Mutations at the interface of a nanobody and a Pseudonocardia endonuclease domain-containing protein

The binder covers a largely helical surface of the target, an endonuclease domain-containing protein from Pseudonocardia, where leucine and valine side chains lie among arginines beside a short loop. The binder is a nanobody of 119 residues.

Target sequence, possibly a single domain of the protein: MVSGRVVDALVWADPRAGSPPETRLRLVLVLGGLPRPVPQHPVLDDARRTALWLDLAYPDHRLGIEYDGGGHFATPEAARADAGRHTRLVAAGWRVLRYTALDMHRRPDEIVAEVGQVLDHSRRDAAQRAVEIDSSR

Starting nanobody sequence: QVQLVESGGGLVQAGGSLRLSCAASGYTFSIEAMGWYRQAPGKERELVAGIFIDDDDTYYADSVKGRFTISRDNAKNTVYLQMNSLKPEDTAVYYCAAAEEGYEPTLYWGQGTQVTVSS

Folding the sequences together gives this model.
């Protein structure tokens, strides 16, 4: 269980240094009334016998939440690798929402609303499936 | 089950300082994060600062970073917002919020404390 203490030591040493972006995103989500996401969650890629790692996840909803630092725009190779990774996550049944530092600066409430909408939709799909099972009995 | 009481608001001149307190009481063992929202007249409520209880990770809105500091008292279930270099744009009702841990977490809210920053 790693709570981000290594990062906390660096942040607390410089009061104007921000927390790592994924830690800030966790607080935005939780203080917006959403469940606490799981950090550093693996998604198994059986075809390649490896794991794809998500910054934050809601595993019961197959939803990943990631900070986008812009590195995937650095080269055409980085962009292709990023697109390939996203395709593999979708193929494994996962949805991933991505948020930049600018998103967290300008629209934290919209982030909460967007994530909340995906969680609500996932819950409605599960509830509808349960009704369909009951009615087929 | 959780009650939040804010204090420390008031009228202050621009450039001044205030310290807000929020004391949590009741069944506080399930609280995993606390923070401060503010709402100015005619505007939407915004998250100003937050802190996780278990590891003290913090969040600050860009508009207050470097001027406001959130902290907590380990012994008293109390969080503080130290507000320095106050600007008229900081004028708002400040609300303490607490988030329960869990699958369907509850947000608890204080009644709010007015902060008014005069030019």
């Amino acid at each position: 269980m790693v709570s981000g203490r290594v990062v906390d030591a660096l942040v607390w040493a410089d009061p104007r240094a921000g927390s790592p972006p994924e830690t800030r995103l966790r607080l935005v989500l939780v203080l917006g009334g959403l469940p606490r996401p799981v950090p550093q969650h693996p998604v198994l890629d059986d075809a390649r016998r490896t794991a794809l790692w998500l910054d934050l996840a809601y595993p019961d909803h197959r939803l990943g939440i990631e900070y986008d630092g812009g590195g995937h725009f650095a080269t055409p190779e980085a962009a292709r690798a990023d697109a390939g990774r996203h395709t593999r996550l979708v193929a494994a049944g996962w949805r991933v929402l991505r948020y930049t530092a600018l998103d967290m600066h300008r629209r934290p409430d919209e982030i909460v609303a967007e994530v909340g909408q995906v969680l609500d939709h996932s819950r409605r799909d599960a509830a509808q499936r349960a009704v369909e099972i009951d009615s087929s009995r | 089950q959780v009650q939040l009481v804010e204090s420390g608001g008031g009228l202050v001149q621009a450039g001044g300082s205030l310290r807000l307190s929020c004391a949590a009481s009741g069944y506080t063992f399930s609280i995993e994060a606390m923070g401060w929202y503010r709402q100015a007249p005619g505007k939407e409520r915004e998250l100003v600062a937050g802190i996780f209880i278990d590891d003290d990770d913090t969040y600050y809105a860009d508009s207050v970073k470097g001027r406001f500091t959130i902290s907590r008292d380990n012994a008293k279930n109390t969080v503080y917002l130290q507000m320095n270099s106050l600007k008229p744009e900081d004028t708002a009702v400040y609300y303490c919020a607490a988030a329960e841990e869990g699958y369907e977490p509850t947000l608890y809210w204080g009644q709010g404390t007015q902060v008014t920053v005069s030019s």

All structures and binding changes here are computed, not measured. Residues are numbered sequentially along each chain, not by an antibody scheme. Each trial mutates the template, meaning the best nanobody so far, and is compared with it.

At the start, nanobody Phe52 and Tyr59, in the CDR2 loop, lie against target Leu27 and its neighbours. Nanobody Glu32 and Asp54 form salt bridges with target Arg36, as do nanobody Asp55 and Asp57 with target Arg26.

Trial 1 is Glu101→Asp + Thr106→Lys, and the short version is that binding is predicted to be worse. Neither original CDR3 residue has a steady contact with the target, and the variant cannot be placed with confidence, so the contacts do not explain the loss. The template is unchanged.

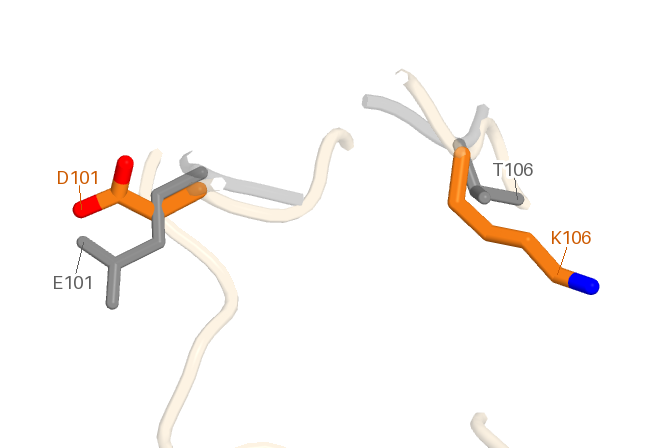
Glu101→Asp + Thr106→Lys is overlaid on the template's pose, with old side chains gray and new ones orange; target residues, blue in close-ups, are too distant to appear. Only one of the repeated predictions is pictured each time, with dashes for its possible hydrogen bonds; only those that persist from model to model count as bonds in the text.

Trial 2, Glu32→Ile + Ala99→Gly, has the predicted consequence of strengthened binding. In CDR1, Ile32 gives up the salt bridge to target Arg36 but still rests against it and target Val30. In CDR3, Gly99 only grazes target Val30, where alanine had packed. The nanobody shifts: its Asp57 and Tyr59 gain hydrogen bonds to target Thr23 and Arg24, respectively, while its Ala33, Tyr37 and Leu47 lose contacts with target Leu31. Isoleucine may suit the nonpolar valine better, but neither mutation is tested alone. The variant becomes the template.

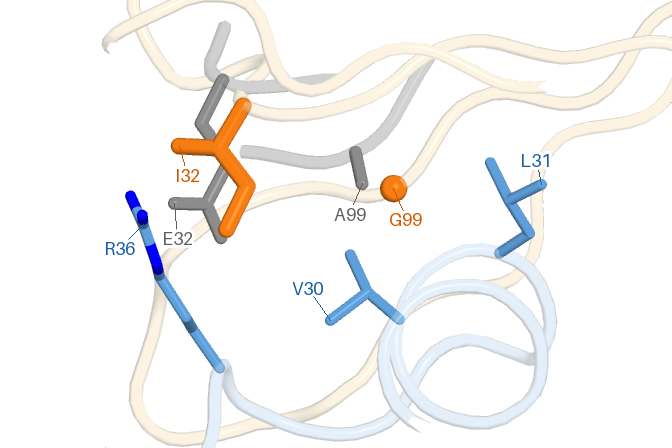
Glu32→Ile + Ala99→Gly is shown with target Val30, Leu31 and Arg36.

In trial 3, the computed effect of Met34→Thr + Asp57→Asn + Tyr103→Pro on binding is roughly neutral. Nanobody residue 34 is only marginally in touch with target Leu31 either way. Asn57 loses the aspartate's hydrogen bond and packing with target Thr23 and its salt bridge to target Arg26, while Pro103 loses most of the tyrosine's contact with target Arg123. The contacts do not explain why these losses cost so little. The template is kept.

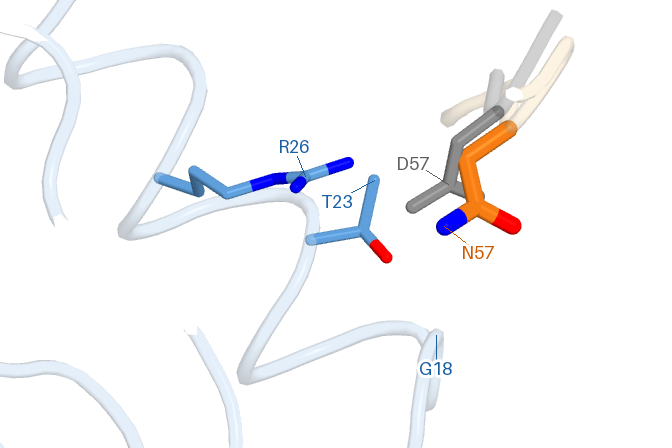
Asp57→Asn is shown with target Gly18, Thr23 and Arg26.

For trial 4, Asp57→Glu + Gly99→Gln + Pro105→Trp, the prediction in short is much worse binding. In the template, Asp57 engages target Thr23 and Arg26, Gly99 sits near target Val30 and Leu31, and Pro105 rests on target Gly33. Every replacement is larger, so crowding is plausible, but the variant has no reliable pose and no single mutation can be blamed. All are discarded.

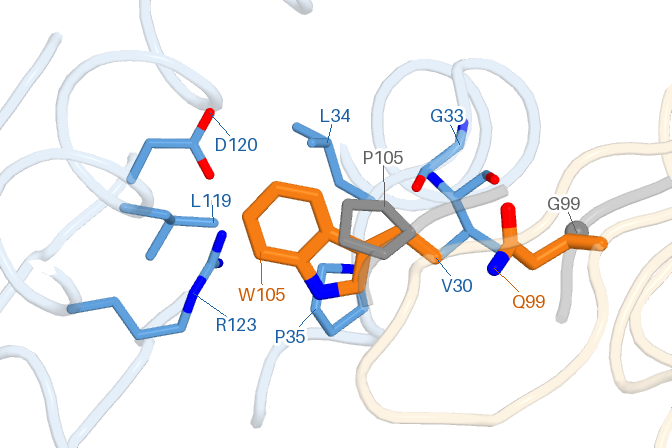
Pro105→Trp + Gly99→Gln is shown with target residues including Val30, Gly33, Leu34, Pro35 and Arg123.

Trial 5 introduces Ile51→Leu + Phe52→Pro + Tyr59→Met, with greatly weakened binding as the modelled consequence. Nanobody Ile51 hardly reaches the target, but Phe52 covers target Arg26, Leu27 and Val30, and nanobody Tyr59 lies against target Arg24 and Leu27. Removing these rings may strip the helix of its cover, and proline may distort CDR2, although the variant's placement is too uncertain to tell. The template stands.

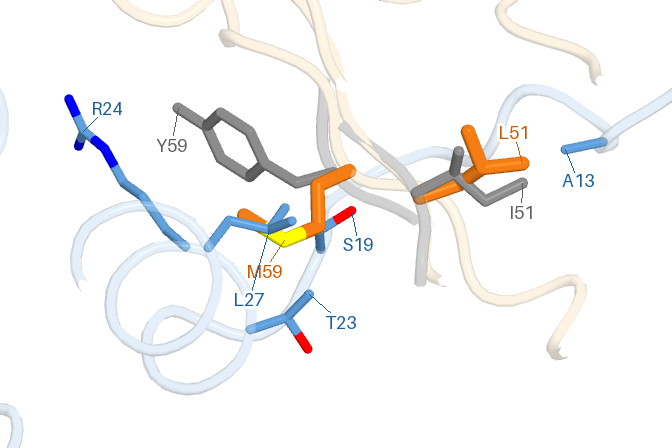
Tyr59→Met + Ile51→Leu is overlaid on the template's pose near target Thr23, Arg24 and Leu27.

In trial 6, the effect of Thr58→Lys on binding is predicted to be about neutral. Both side chains merely brush target Thr23, which suggests that the added length and charge find little to act on from this CDR2 position. The mutation is not carried forward.

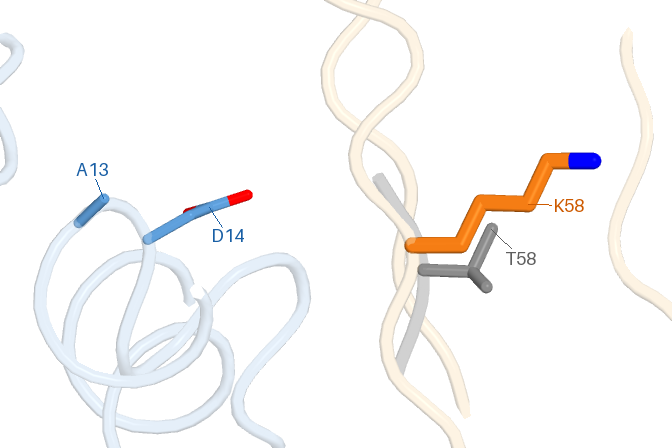
Thr58→Lys is shown with target Ala13 and Asp14.

Trial 7 is Gly35→Asn, and in brief, much worse binding is expected. This CDR1 glycine lies just within reach of target Leu31. No dependable pose emerges with asparagine, perhaps because there is no room for a side chain here. Glycine stays.

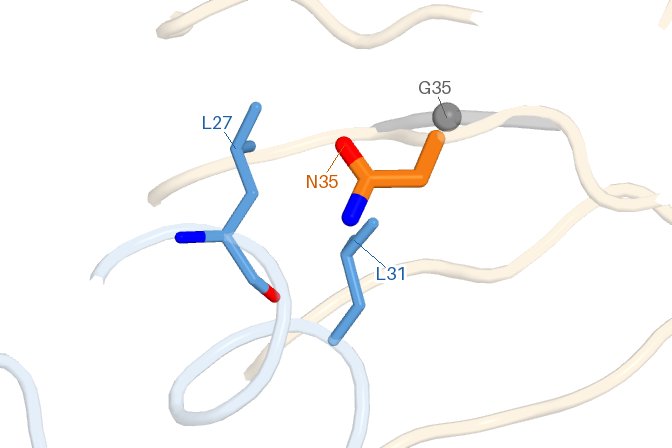
Gly35→Asn is overlaid on the template's pose beside target Leu27 and Leu31.

In trial 8, the predicted consequence of Asp57→Asn alone is greatly weakened binding. The neutral amide cannot reproduce the aspartate's salt bridge to target Arg26, and the variant is not confidently positioned. The charge probably matters in this template, yet the same mutation is tolerated alongside the others in trial 3, a difference the contacts leave unexplained. Aspartate is retained.

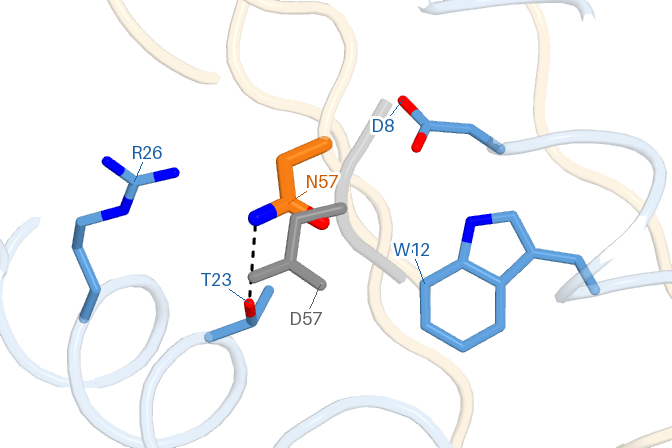
Asp57→Asn is shown with target Asp8, Trp12, Thr23 and Arg26.

In trial 9, the modelled effect of Gly35→Ile on binding is strongly negative. A hydrophobic side chain might seem a good partner for target Leu31, which the glycine only skims, but again no reliable pose results. Since polar and nonpolar replacements both fare badly, the constraint is probably space or backbone shape. The template is unchanged.

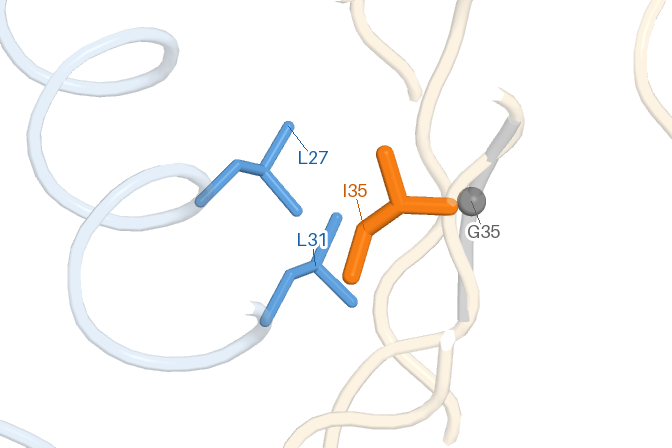
Gly35→Ile is overlaid on the template's pose beside target Leu27 and Leu31.

The short version for trial 10, Tyr103→Trp, is little predicted change in binding. The CDR3 tyrosine leans on target Arg123, and tryptophan keeps that contact while extending to target Pro35, His61 and Leu119. A wider footprint does not by itself make a better design, and tyrosine stays.

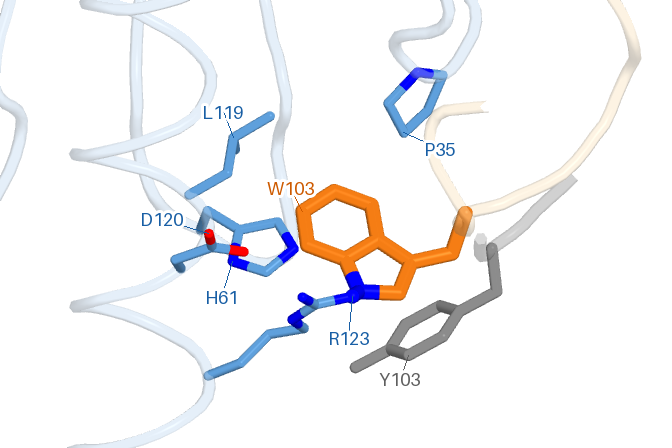
Tyr103→Trp is shown with target Pro35, His61, Leu119, Asp120 and Arg123.

Trial 11, Gly50→His + Tyr59→Phe + Gly99→Leu, has the computed consequence of much weaker binding. The template's glycines sit near the target's hydrophobic patch, Gly50 by target Leu27 and Gly99 by target Val30 and Leu31, so bulky replacements may obstruct the approach. Phenylalanine also lacks the hydroxyl of Tyr59, a residue that hydrogen-bonds to target Arg24. The variant has no trustworthy pose, and this trial cannot separate the mutations. None is kept.

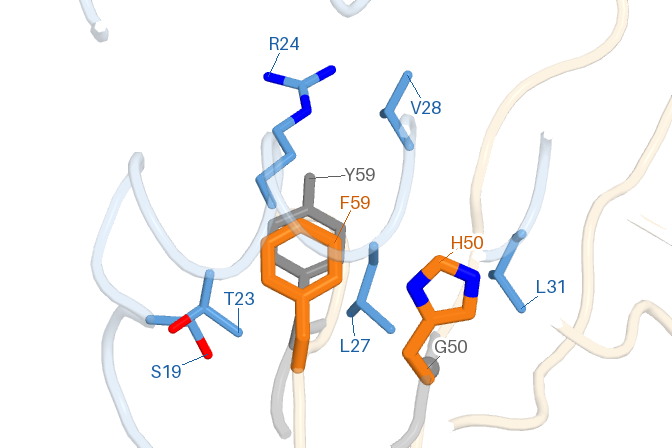
Tyr59→Phe + Gly50→His is overlaid on the template's pose near target Arg24, Leu27, Val28 and Leu31.

In trial 12, the expected effect of Phe52→Trp on binding is strongly negative. Phenylalanine fits against target Arg26, Leu27 and Val30, whereas the tryptophan variant cannot be reliably placed. The larger ring may exceed the space along this helix. Phenylalanine remains.

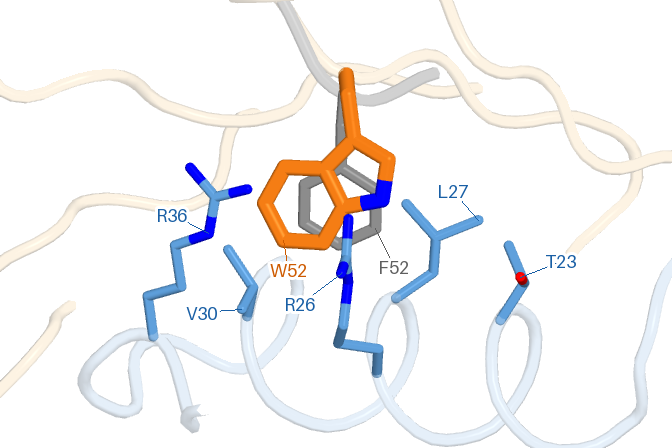
Phe52→Trp is overlaid on the template's pose with target Thr23, Arg26, Leu27, Val30 and Arg36.

Trial 13 is Leu107→Ser, and the prediction in short is much better binding. Like the leucine, this CDR3 serine lies against target Gly32, but it adds a hydrogen bond to the backbone of target Leu31. A small polar side chain plausibly suits the exposed backbone at the end of the helix. The gain comes despite the loss of a salt bridge between nanobody Asp55 and target Arg36, and the variant becomes the template.

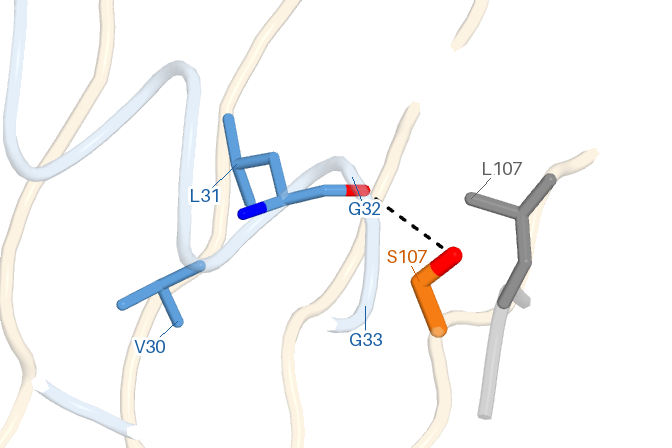
Leu107→Ser is shown with target Val30, Leu31, Gly32 and Gly33.

In trial 14, the modelled consequence of Asp57→Glu is weakened binding. Glutamate keeps the hydrogen bond to target Thr23 and the salt bridge to target Arg26, and even pairs with target Arg36, but it no longer packs against the threonine. The closer fit of the shorter aspartate may be worth more than the extra ion pair. The template is kept.

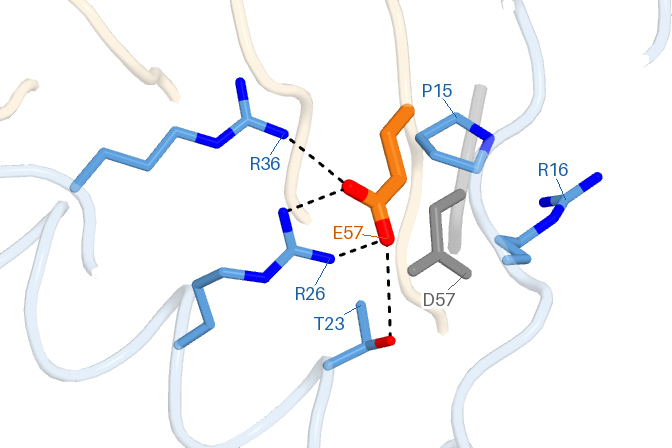
Asp57→Glu is shown with target Pro15, Arg16, Thr23, Arg26 and Arg36.

In trial 15, the predicted effect of Tyr59→Phe + Glu104→Asp + Thr106→Ser on binding is positive. Phe59 loses the hydrogen bond to target Arg24 but still lies against it and target Leu27. Asp104 forms a salt bridge with target Arg123, where glutamate had no lasting contact, and nanobody residue 106 stays at the fringe of target Gly33. Framework Glu46 also gains a hydrogen bond to target His105. The new salt bridge may contribute, but the credit belongs to the set, which is carried forward. The result also points toward the glycine replacements as the likelier problem in trial 11.

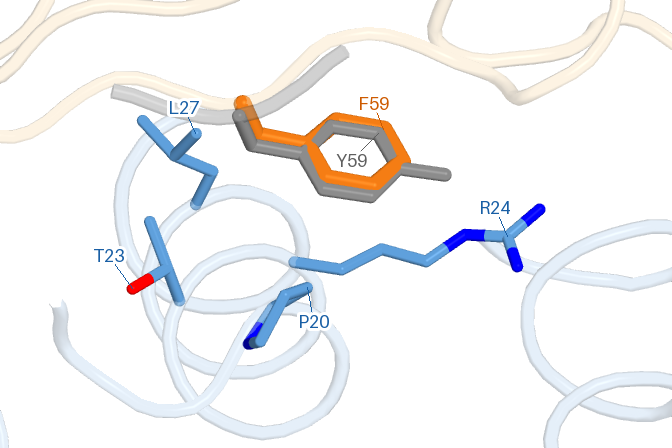
Tyr59→Phe is shown with target Pro20, Thr23, Arg24 and Leu27.

For trial 16, Asp55→Trp, the short version is much worse predicted binding. The CDR2 aspartate makes only glancing contact with target Arg26, and tryptophan finds no steady partner. Elsewhere, packing is lost between nanobody Tyr37 and target Pro108, and between nanobody Ala97 and target Leu31. Exchanging a small acid near an arginine for a bulky ring may unsettle how the whole nanobody sits. The mutation is discarded.

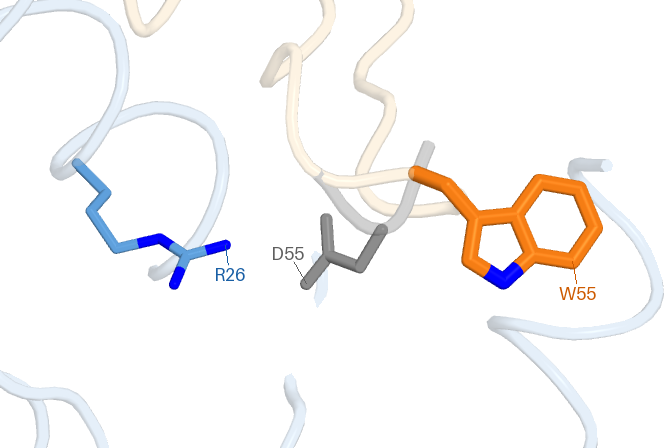
Asp55→Trp is shown with target Arg26.

The best design overall is that of trial 15, which carries Glu32→Ile + Tyr59→Phe + Ala99→Gly + Glu104→Asp + Thr106→Ser + Leu107→Ser. Its interface is modelled with confidence, and it is predicted to bind far better than the starting nanobody.

Final nanobody sequence: QVQLVESGGGLVQAGGSLRLSCAASGYTFSIIAMGWYRQAPGKERELVAGIFIDDDDTFYADSVKGRFTISRDNAKNTVYLQMNSLKPEDTAVYYCAAGEEGYDPSSYWGQGTQVTVSS

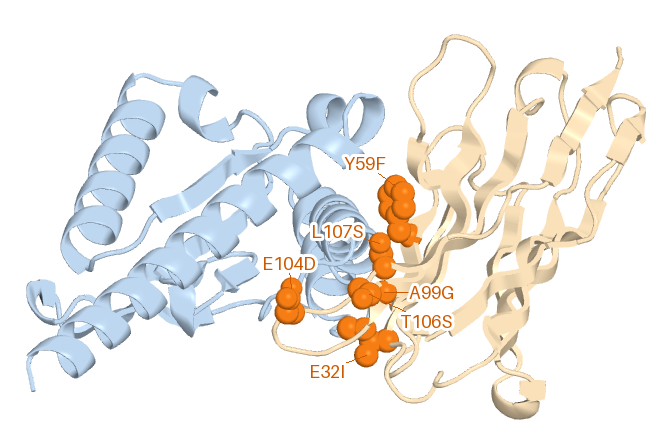
The final complex is shown with the target pale blue, the nanobody pale orange and the side chains that differ from the start as orange spheres.

Taken together, the predictions favor nonpolar cover for target Leu27, Val30 and Leu31. In the final nanobody this comes from the rings of Phe52 and Phe59, supported by Ile32, Tyr37, Leu47 and Ala97, while its Pro105 covers target Leu34 and Pro35. At nanobody position 107, beside the end of the helix, small polar serine gives the only gain traced to a single mutation.

Around this centre, the predictions favor acidic side chains facing the target's arginines: nanobody Asp57 with target Arg26, nanobody Asp54 and Glu101 with target Arg36, and nanobody Asp104 with target Arg123. At position 57, both charge and length appear to matter, since neither asparagine nor glutamate alone matches aspartate. The predictions disfavor adding a side chain at nanobody Gly35, placing tryptophan at 52 or 55 and, on the weaker evidence of combined mutations, adding bulk at 50 or 99.